# Design review: a minibinder for a Candidatus Kentron PIN-domain protein

Target sequence: MIDRVFIDTNVLVYAFLENDKARHSAAVRLLCGMMGKEAFISTQVMGEIYSALTKNGVGHELITRYLSELEEDINICSVTPDTIKKCLSLKQKYLYSYWDSLILASSVESECTIVYSEDMQHGQVIEQSLTIMNPFFRLLEKTV

Starting binder, 63 residues: QRYPLILRLLEEDAERFLRENGGNSRDQRRIERFFEGIPSASNLEEFQETIQELLDFLFDRRQ

The two are predicted to dock like this:
């Protein structure tokens, strides 16, 4: 039995940047812990990585290399019209933003049991099959 | 080469660690031993354990 996990954009961005040392460390540890599991992102996530890294001053050539290496470590699923239909249904049901709902749609479509996301509700179960997990949740509880 | 992104991130973090901590030869040697051990791992579990030890060294030296 192999876990199937989906990774939201910001988690990967923290791994690529070092501007938040605690979140960077947590993101890198998360990626290393997924070896031997089926990890997924979508074409939405790839595009959002490019945009986020550009805004943080990373050059086109380096971003292209990161995306190329990411494809070798992680499975990429495509956003299709069926994905969009699922997204619209999930948005109506769970009331997340369109873009967060599209992440959920891709996660469910890829049969993931976990989606790692900072921006959605930690611990919420979607469609009785997908659990939202904030990989930085323990950092929020460490106030001292 | 398996897991090129992960290995790149680890190398970047190791280089940052050495830069921030003076880059002494003991730390350099210890990091080199971790990276030499990665290709030698006989299975995935051993590979992950080696990487976890490296991460603990780079990010959490309280152990």
């Amino acid at each position: 039995m192999i876990d199937r996990v989906f990774i939201d954009t910001n988690v990967l961005v923290y791994a690529f940047l070092e501007n938040d040392k605690a979140r960077h460390s947590a993101a890198v540890r998360l990626l290393c812990g997924m070896m031997g599991k089926e990890a997924f992102i979508s074409t939405q996530v790839m595009g959002e990585i490019y945009s986020a890294l550009t805004k943080n001053g990373v050059g086109h050539e380096l971003i292209t290399r990161y995306l190329s290496e990411l494809e070798e470590d992680i499975n990429i699923c495509s956003v299709t019209p069926d994905t969009i239909k699922k997204c619209l249904s999930l948005k109506q049901k769970y009331l997340y933003s369109y873009w967060d709902s599209l992440i959920l749609a891709s996660s469910v479509e890829s049969e993931c049991t976990i989606v790692y996301s900072e921006d959605m509700q930690h611990g919420q179960v979607i469609e009785q099959s997908l659990t939202i997990m904030n990989p930085f949740f323990r950092l929020l509880e460490k106030t001292v | 080469q398996r897991y090129p992104l992960i290995l790149r991130l680890l190398e970047e973090d190791a280089e940052r660690f050495l830069r921030e901590n003076g880059g002494n030869s003991r730390d350099q040697r210890r990091i080199e031993r971790f990276f030499e051990g990665i290709p030698s791992a006989s299975n995935l579990e051993e590979f992950q354990e080696t990487i976890q030890e490296l991460l603990d060294f780079l990010f959490d030296r309280r152990q």

The target is a predicted nucleic acid-binding PIN-domain protein from an unclassified Candidatus Kentron, or possibly one domain of it. The site is mostly helical. Its nonpolar residues, including Phe16, Leu31, Cys32 and Met35, are accompanied by charged ones such as Glu18, Arg29, Glu69 and Asp73. The binder meets it with helix 1, helix 3 and the N-terminal loop.

Every structure and binding outcome here is computed, with nothing measured. Each step is compared with the current lead, initially the starting binder.

## 1. R8M+L55F

Variant R8M+L55F is predicted to behave like the current lead, which stays. In helix 1, Met8 still packs on target Tyr66 and Glu69, shedding both the Glu69 salt bridge and the like-charge encounter with Arg65, effects that may cancel. In helix 3, Phe55 trades target Cys32 for Val28 and loses the backbone hydrogen bond to Arg29.

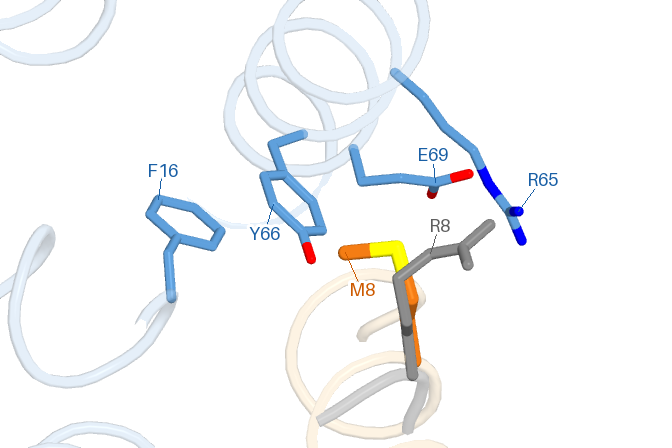
R8M near target Phe16, Arg65, Tyr66 and Glu69, with the old side chain gray, the new one orange and target residues blue. Throughout, dashed lines are the polar contacts of just the one model drawn; the description keeps to bonds found in a majority of the models.

## 2. Y3M+D13Y+R16N

With Y3M+D13Y+R16N, the modelled binder appears to bind much less tightly. Met3 keeps the loop's contacts. In helix 1, Tyr13 moves its hydrogen bond from target His24 to Ser25, and Asn16 offers target Glu18 a hydrogen bond in place of a salt bridge. Losing that charge pair may contribute, but no substitution is isolated.

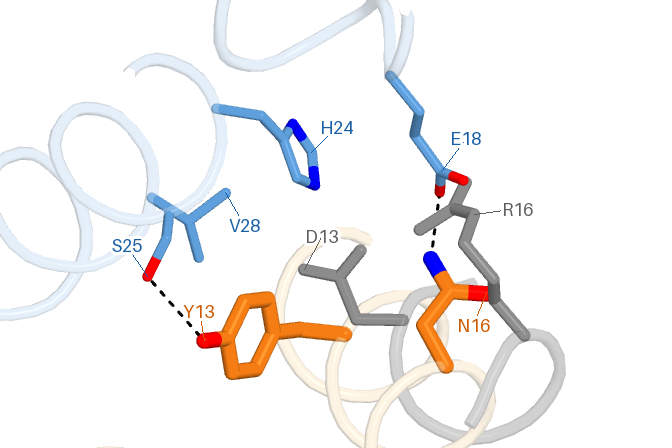
D13Y and R16N with target Glu18, His24, Ser25 and Val28.

## 3. Y3V+L44I

Introducing Y3V+L44I is expected to lower binding. Ile44 in helix 3 still touches target Met35, but Val3 loses tyrosine's packing on Met35 and Asp73. Nearby, binder Pro4 loses its contacts and Ile6 its backbone hydrogen bond to target Asp73. A short side chain at position 3 may leave the start of helix 1 poorly seated.

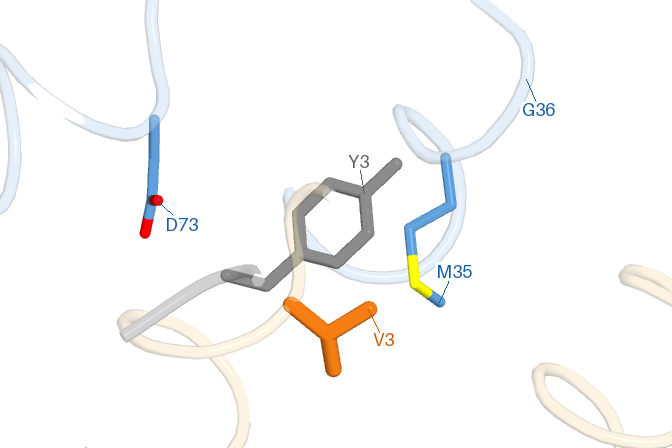
Y3V with target Met35, Gly36 and Asp73.

## 4. Q1S+Y3F

Variant Q1S+Y3F is a predicted equivalent of the current lead and is not kept. Binder position 1 makes no steady contact either way. Phe3 packs on target Met35 and Asp73 as tyrosine does, suggesting that the hydroxyl is dispensable.

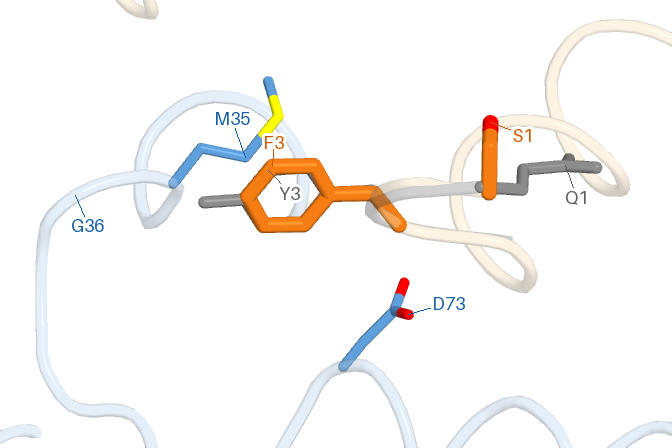
Y3F and Q1S with target Met35, Gly36 and Asp73.

## 5. Y3V+R16Y

With Y3V+R16Y, predicted binding is far weaker. Val3 again loses contact with the target, as does its neighbor Pro4. Tyr16 rests on target Glu18 but cannot form a salt bridge. The larger drop than in step 3 suggests an added cost for removing binder Arg16.

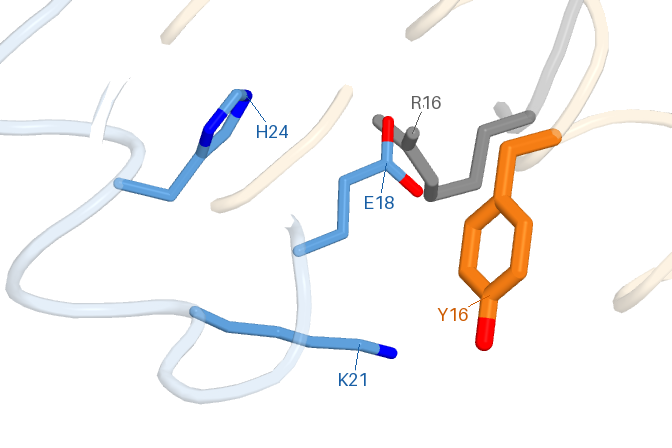
R16Y with target Glu18, Lys21 and His24.

## 6. D56L+D60N

Introducing D56L+D60N should leave predicted binding intact, so the current lead stays. Both positions lie late in helix 3. Leu56 gives up the salt bridge to target Arg29, Asn60 only grazes that arginine, and binder Phe59 now packs on it. The bridge appears expendable, perhaps because water competes well for such charges.

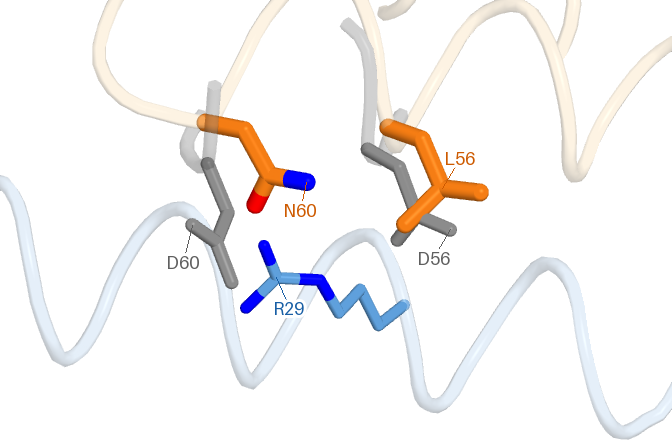
D60N and D56L with target Arg29.

## 7. R16N+F59K

Variant R16N+F59K behaves as a compromised binder in the prediction. Asn16 reaches target Glu18 but lacks arginine's complementary charge. In helix 3, Lys59 loses the ring's packing on target His24 and Ser25 and merely brushes Arg29. Either loss could account for the decline.

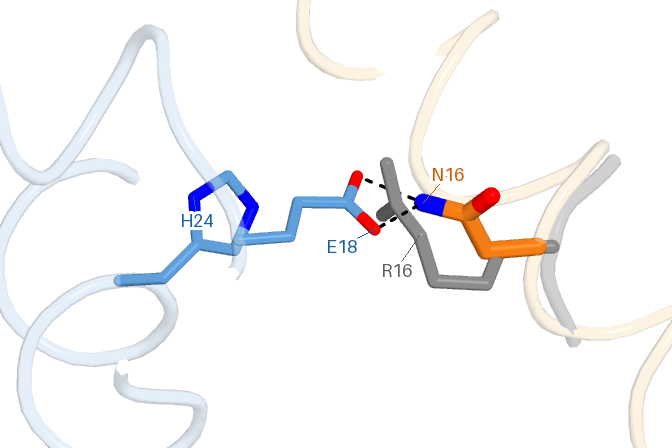
R16N with target Glu18 and His24.

## 8. R8F+Q48H

With R8F+Q48H, the binder is predicted to bind about as tightly, and the current lead is unchanged. Phe8 lies against target Leu62, Arg65 and Tyr66, where packing may offset the lost Glu69 salt bridge. In helix 3, His48 gives up glutamine's hydrogen bond and packing with target Met35 at no evident net cost.

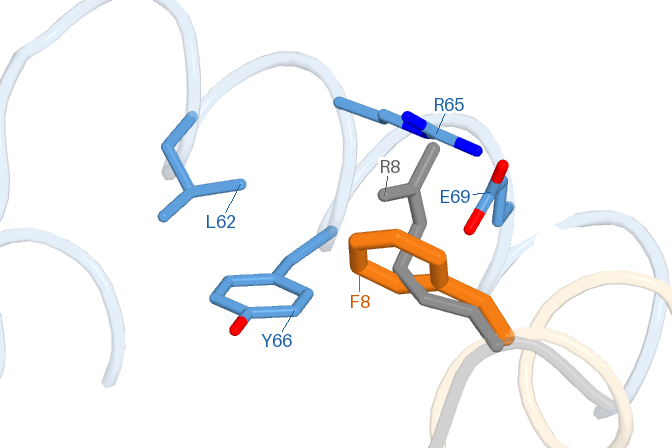
R8F with target Leu62, Arg65, Tyr66 and Glu69.

## 9. P4L+F59M

Introducing P4L+F59M lowers computed binding. Leu4 loses proline's packing on target Glu69 and Glu72, and its backbone hydrogen-bonds to target Asp73 while that of binder Ile6 lets go. Met59 keeps target Ser25 but loses His24. Proline suits the first turn of a helix, so its removal may disturb the fit, though the smaller contact at 59 could also matter.

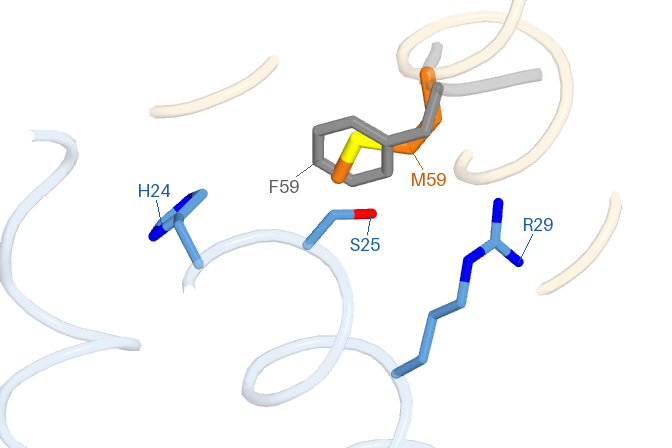
F59M with target His24, Ser25 and Arg29.

## 10. P4A+L10F+Q48M

Variant P4A+L10F+Q48M is predicted to be severely compromised, and its position on the target cannot be modelled reliably. It removes binder Pro4, enlarges Leu10, which only skims target Val28 and Cys32, and replaces the glutamine that hydrogen-bonds to target Met35. There are no trustworthy new contacts to show which matters.

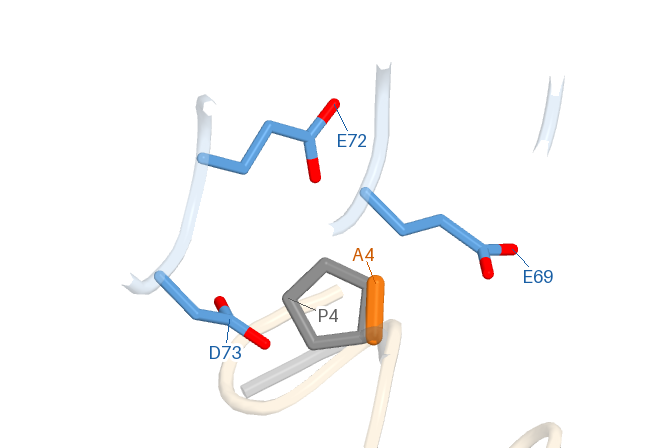
P4A with target Glu69, Glu72 and Asp73.

## 11. E12Q+E20R

With E12Q+E20R, the binder appears to bind more tightly in the model, and this becomes the current lead. Both substitutions are in helix 1. Gln12 keeps the hydrogen bond to target Tyr66. Arg20 turns a repulsion with target Glu18 into a salt bridge, while the former bridge to Lys21 becomes a like-charge approach. Complementing Glu18 may be worth more than complementing Lys21.

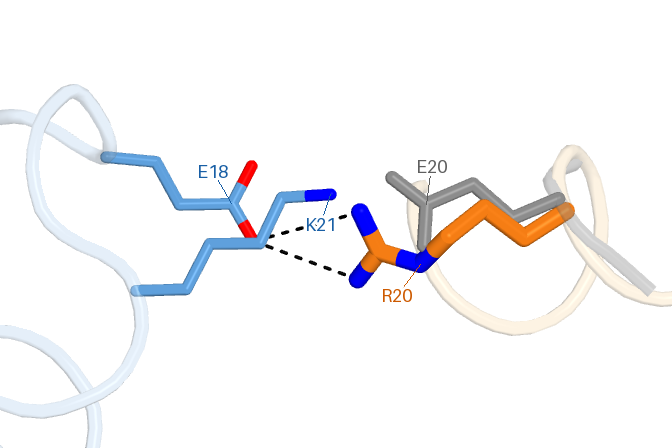
E20R with target Glu18 and Lys21.

## 12. Q12E+F59Y

Introducing Q12E+F59Y leaves expected binding about level, so neither is kept. Glu12 also hydrogen-bonds to target Tyr66. Tyr59 retains packing on target Ser25 and Val28 while exchanging His24 for Arg29. Tolerance of the reversion points toward Arg20 as the source of the previous gain, although F59Y could mask a cost.

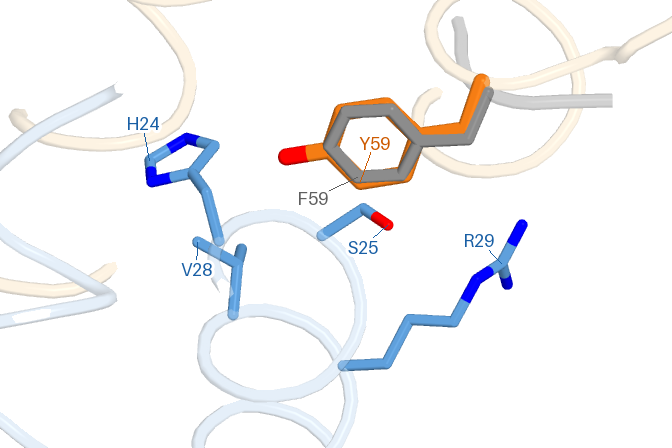
F59Y with target His24, Ser25, Val28 and Arg29.

## 13. Y3F+Q48M

Variant Y3F+Q48M is computed to match the current lead, which stays. Phe3 again preserves the loop's packing. Met48 touches target Met35 without hydrogen-bonding to its backbone, so that bond looks optional and Q48M alone is an unlikely explanation for step 10.

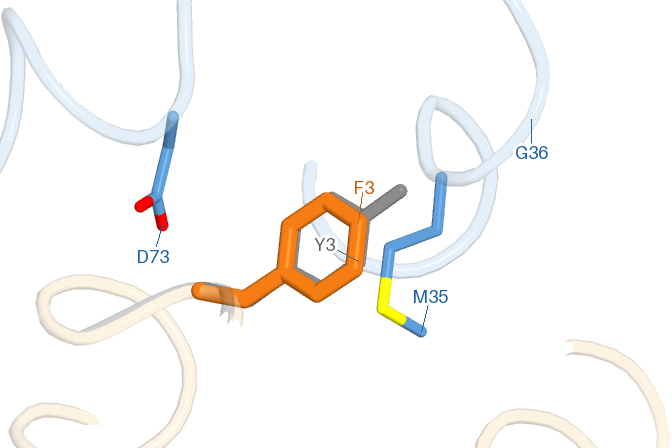
Y3F with target Met35, Gly36 and Asp73.

## 14. L9M+R20K+L55I

With L9M+R20K+L55I, modelled binding is much weaker. Met9 in helix 1 keeps target Ala15 and Phe16 and adds Leu31. Lys20 loses the bridge to target Glu18 but remains near Lys21. Ile55 keeps its packing but loses the backbone hydrogen bond to target Arg29, and its β-branched side chain is less suited to a helix. The contacts do not clearly explain so large a drop.

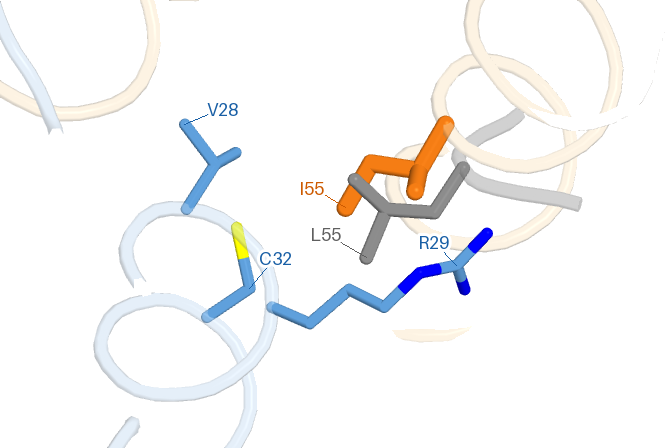
L55I with target Val28, Arg29 and Cys32.

## 15. I6R+L44Y

Introducing I6R+L44Y is predicted to reduce binding. Arg6 keeps isoleucine's contacts with target Cys32 and Met35 and adds hydrogen bonds and a salt bridge to Asp73. Tyr44 hydrogen-bonds to the target Met35 backbone, while binder Gln48 stops packing there. The new bonds may not repay the cost of placing a charge in a nonpolar patch.

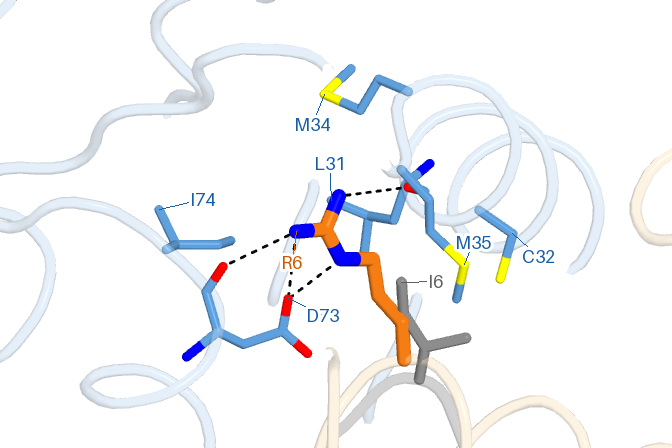
I6R with target Leu31, Cys32, Met34, Met35, Asp73 and Ile74.

## 16. I6N+Q48F+D60Q

Variant I6N+Q48F+D60Q is a far poorer binder by prediction, with no dependable bound arrangement. Asn6 puts a small polar group where isoleucine packs on target Cys32 and Met35, Phe48 adds bulk beside Met35, and Gln60 alters a marginal contact with target Arg29. Losing Ile6 is a plausible but unisolated cause.

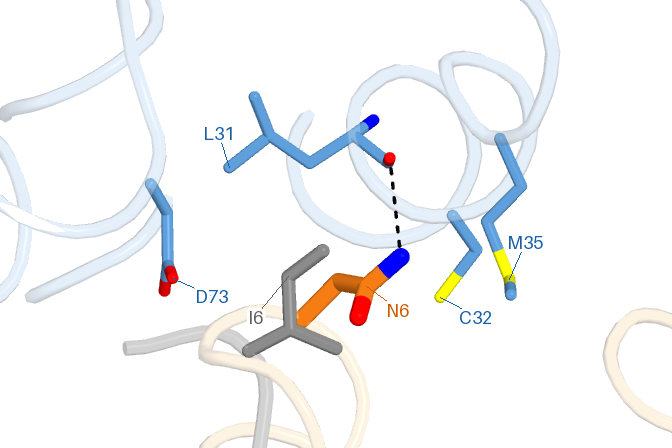
I6N with target Leu31, Cys32, Met35 and Asp73.

## 17. L44I+I51R+D60S

With L44I+I51R+D60S, the binder is expected to bind far less tightly. Along helix 3, Ile44 and Gln48 stop packing on target Met35, and Ser60 makes no steady contact. Arg51 retains packing on target Cys32 and Met35 and hydrogen-bonds to the Cys32 backbone. As in step 15, a charge on this nonpolar surface may cost more than its bonds return.

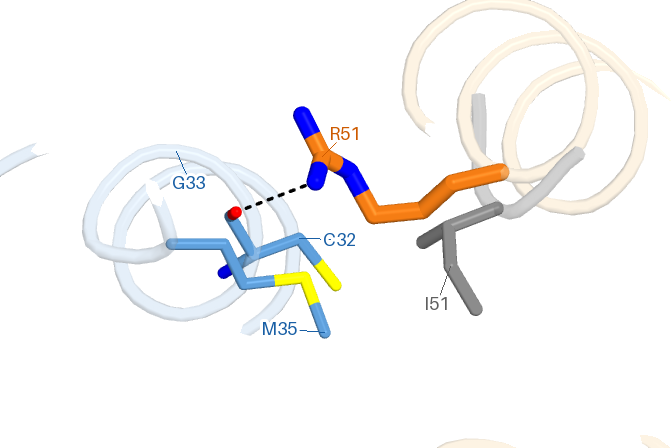
I51R with target Cys32, Gly33 and Met35.

## 18. R8H+Q48K+D56P

Introducing R8H+Q48K+D56P raises predicted binding, and the variant becomes the current lead. His8 packs on target Arg65, Tyr66 and Glu69 and hydrogen-bonds to Glu69, without arginine's repulsion from Arg65. Lys48 keeps packing on target Met35. Pro56 drops the bridge to target Arg29, on which binder Phe59 now packs. Relieving repulsion while keeping a polar bond may help, but the credit belongs to the combination.

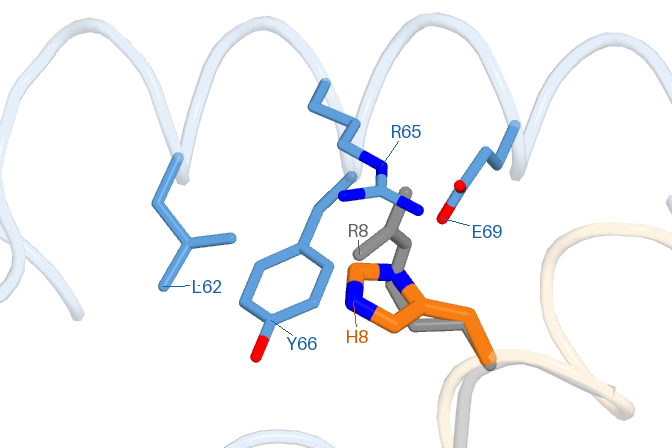
R8H with target Leu62, Arg65, Tyr66 and Glu69.

## The resulting design

The best design carries R8H+E12Q+E20R+Q48K+D56P, from steps 11 and 18, and is predicted to bind better than the start, with a confidently modelled interface.

Final sequence: QRYPLILHLLEQDAERFLRRNGGNSRDQRRIERFFEGIPSASNLEEFKETIQELLPFLFDRRQ

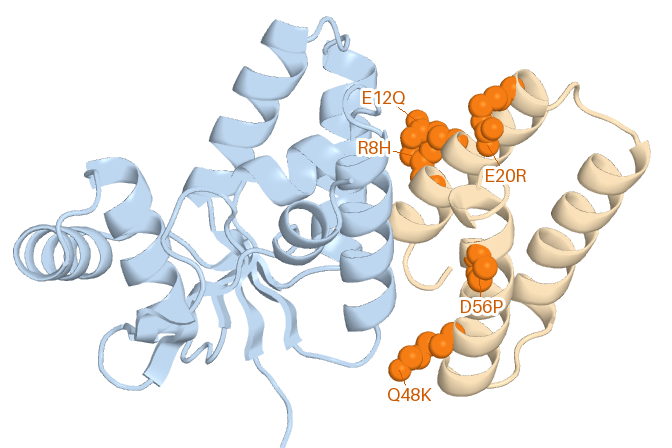
The whole final complex, with the target pale blue, the binder pale orange and the side chains that differ from the start as orange spheres.

## What this target wants from a binder

The predictions favor a nonpolar center: binder Leu5 and Leu9 against target Phe16, and Ile6 and Ile51 against target Cys32 and Met35. Every variant with a polar or charged residue at 6 or 51 fares worse, even when it gains hydrogen bonds, though each carries other substitutions too.

At the start of helix 1, they favor tyrosine or phenylalanine at binder position 3, proline at 4, and backbone hydrogen bonds from 5 and 6 to target Asp73. Valine at 3 is best avoided. In helix 3, an aromatic ring at 59 is preferred over lysine or methionine beside target Ser25, Val28 and Arg29.

Near target Glu18, the models favor arginine at binder positions 16 and 20. The evidence is firmer for Arg16, since the Arg20 salt bridge is absent from the final model. Position 12 can hydrogen-bond to target Tyr66 as either glutamine or glutamate. Position 8 accepts varied side chains that pack on Tyr66, with histidine in the best combination. Positions 48 and 56 also tolerate several replacements, and their original polar bonds appear optional.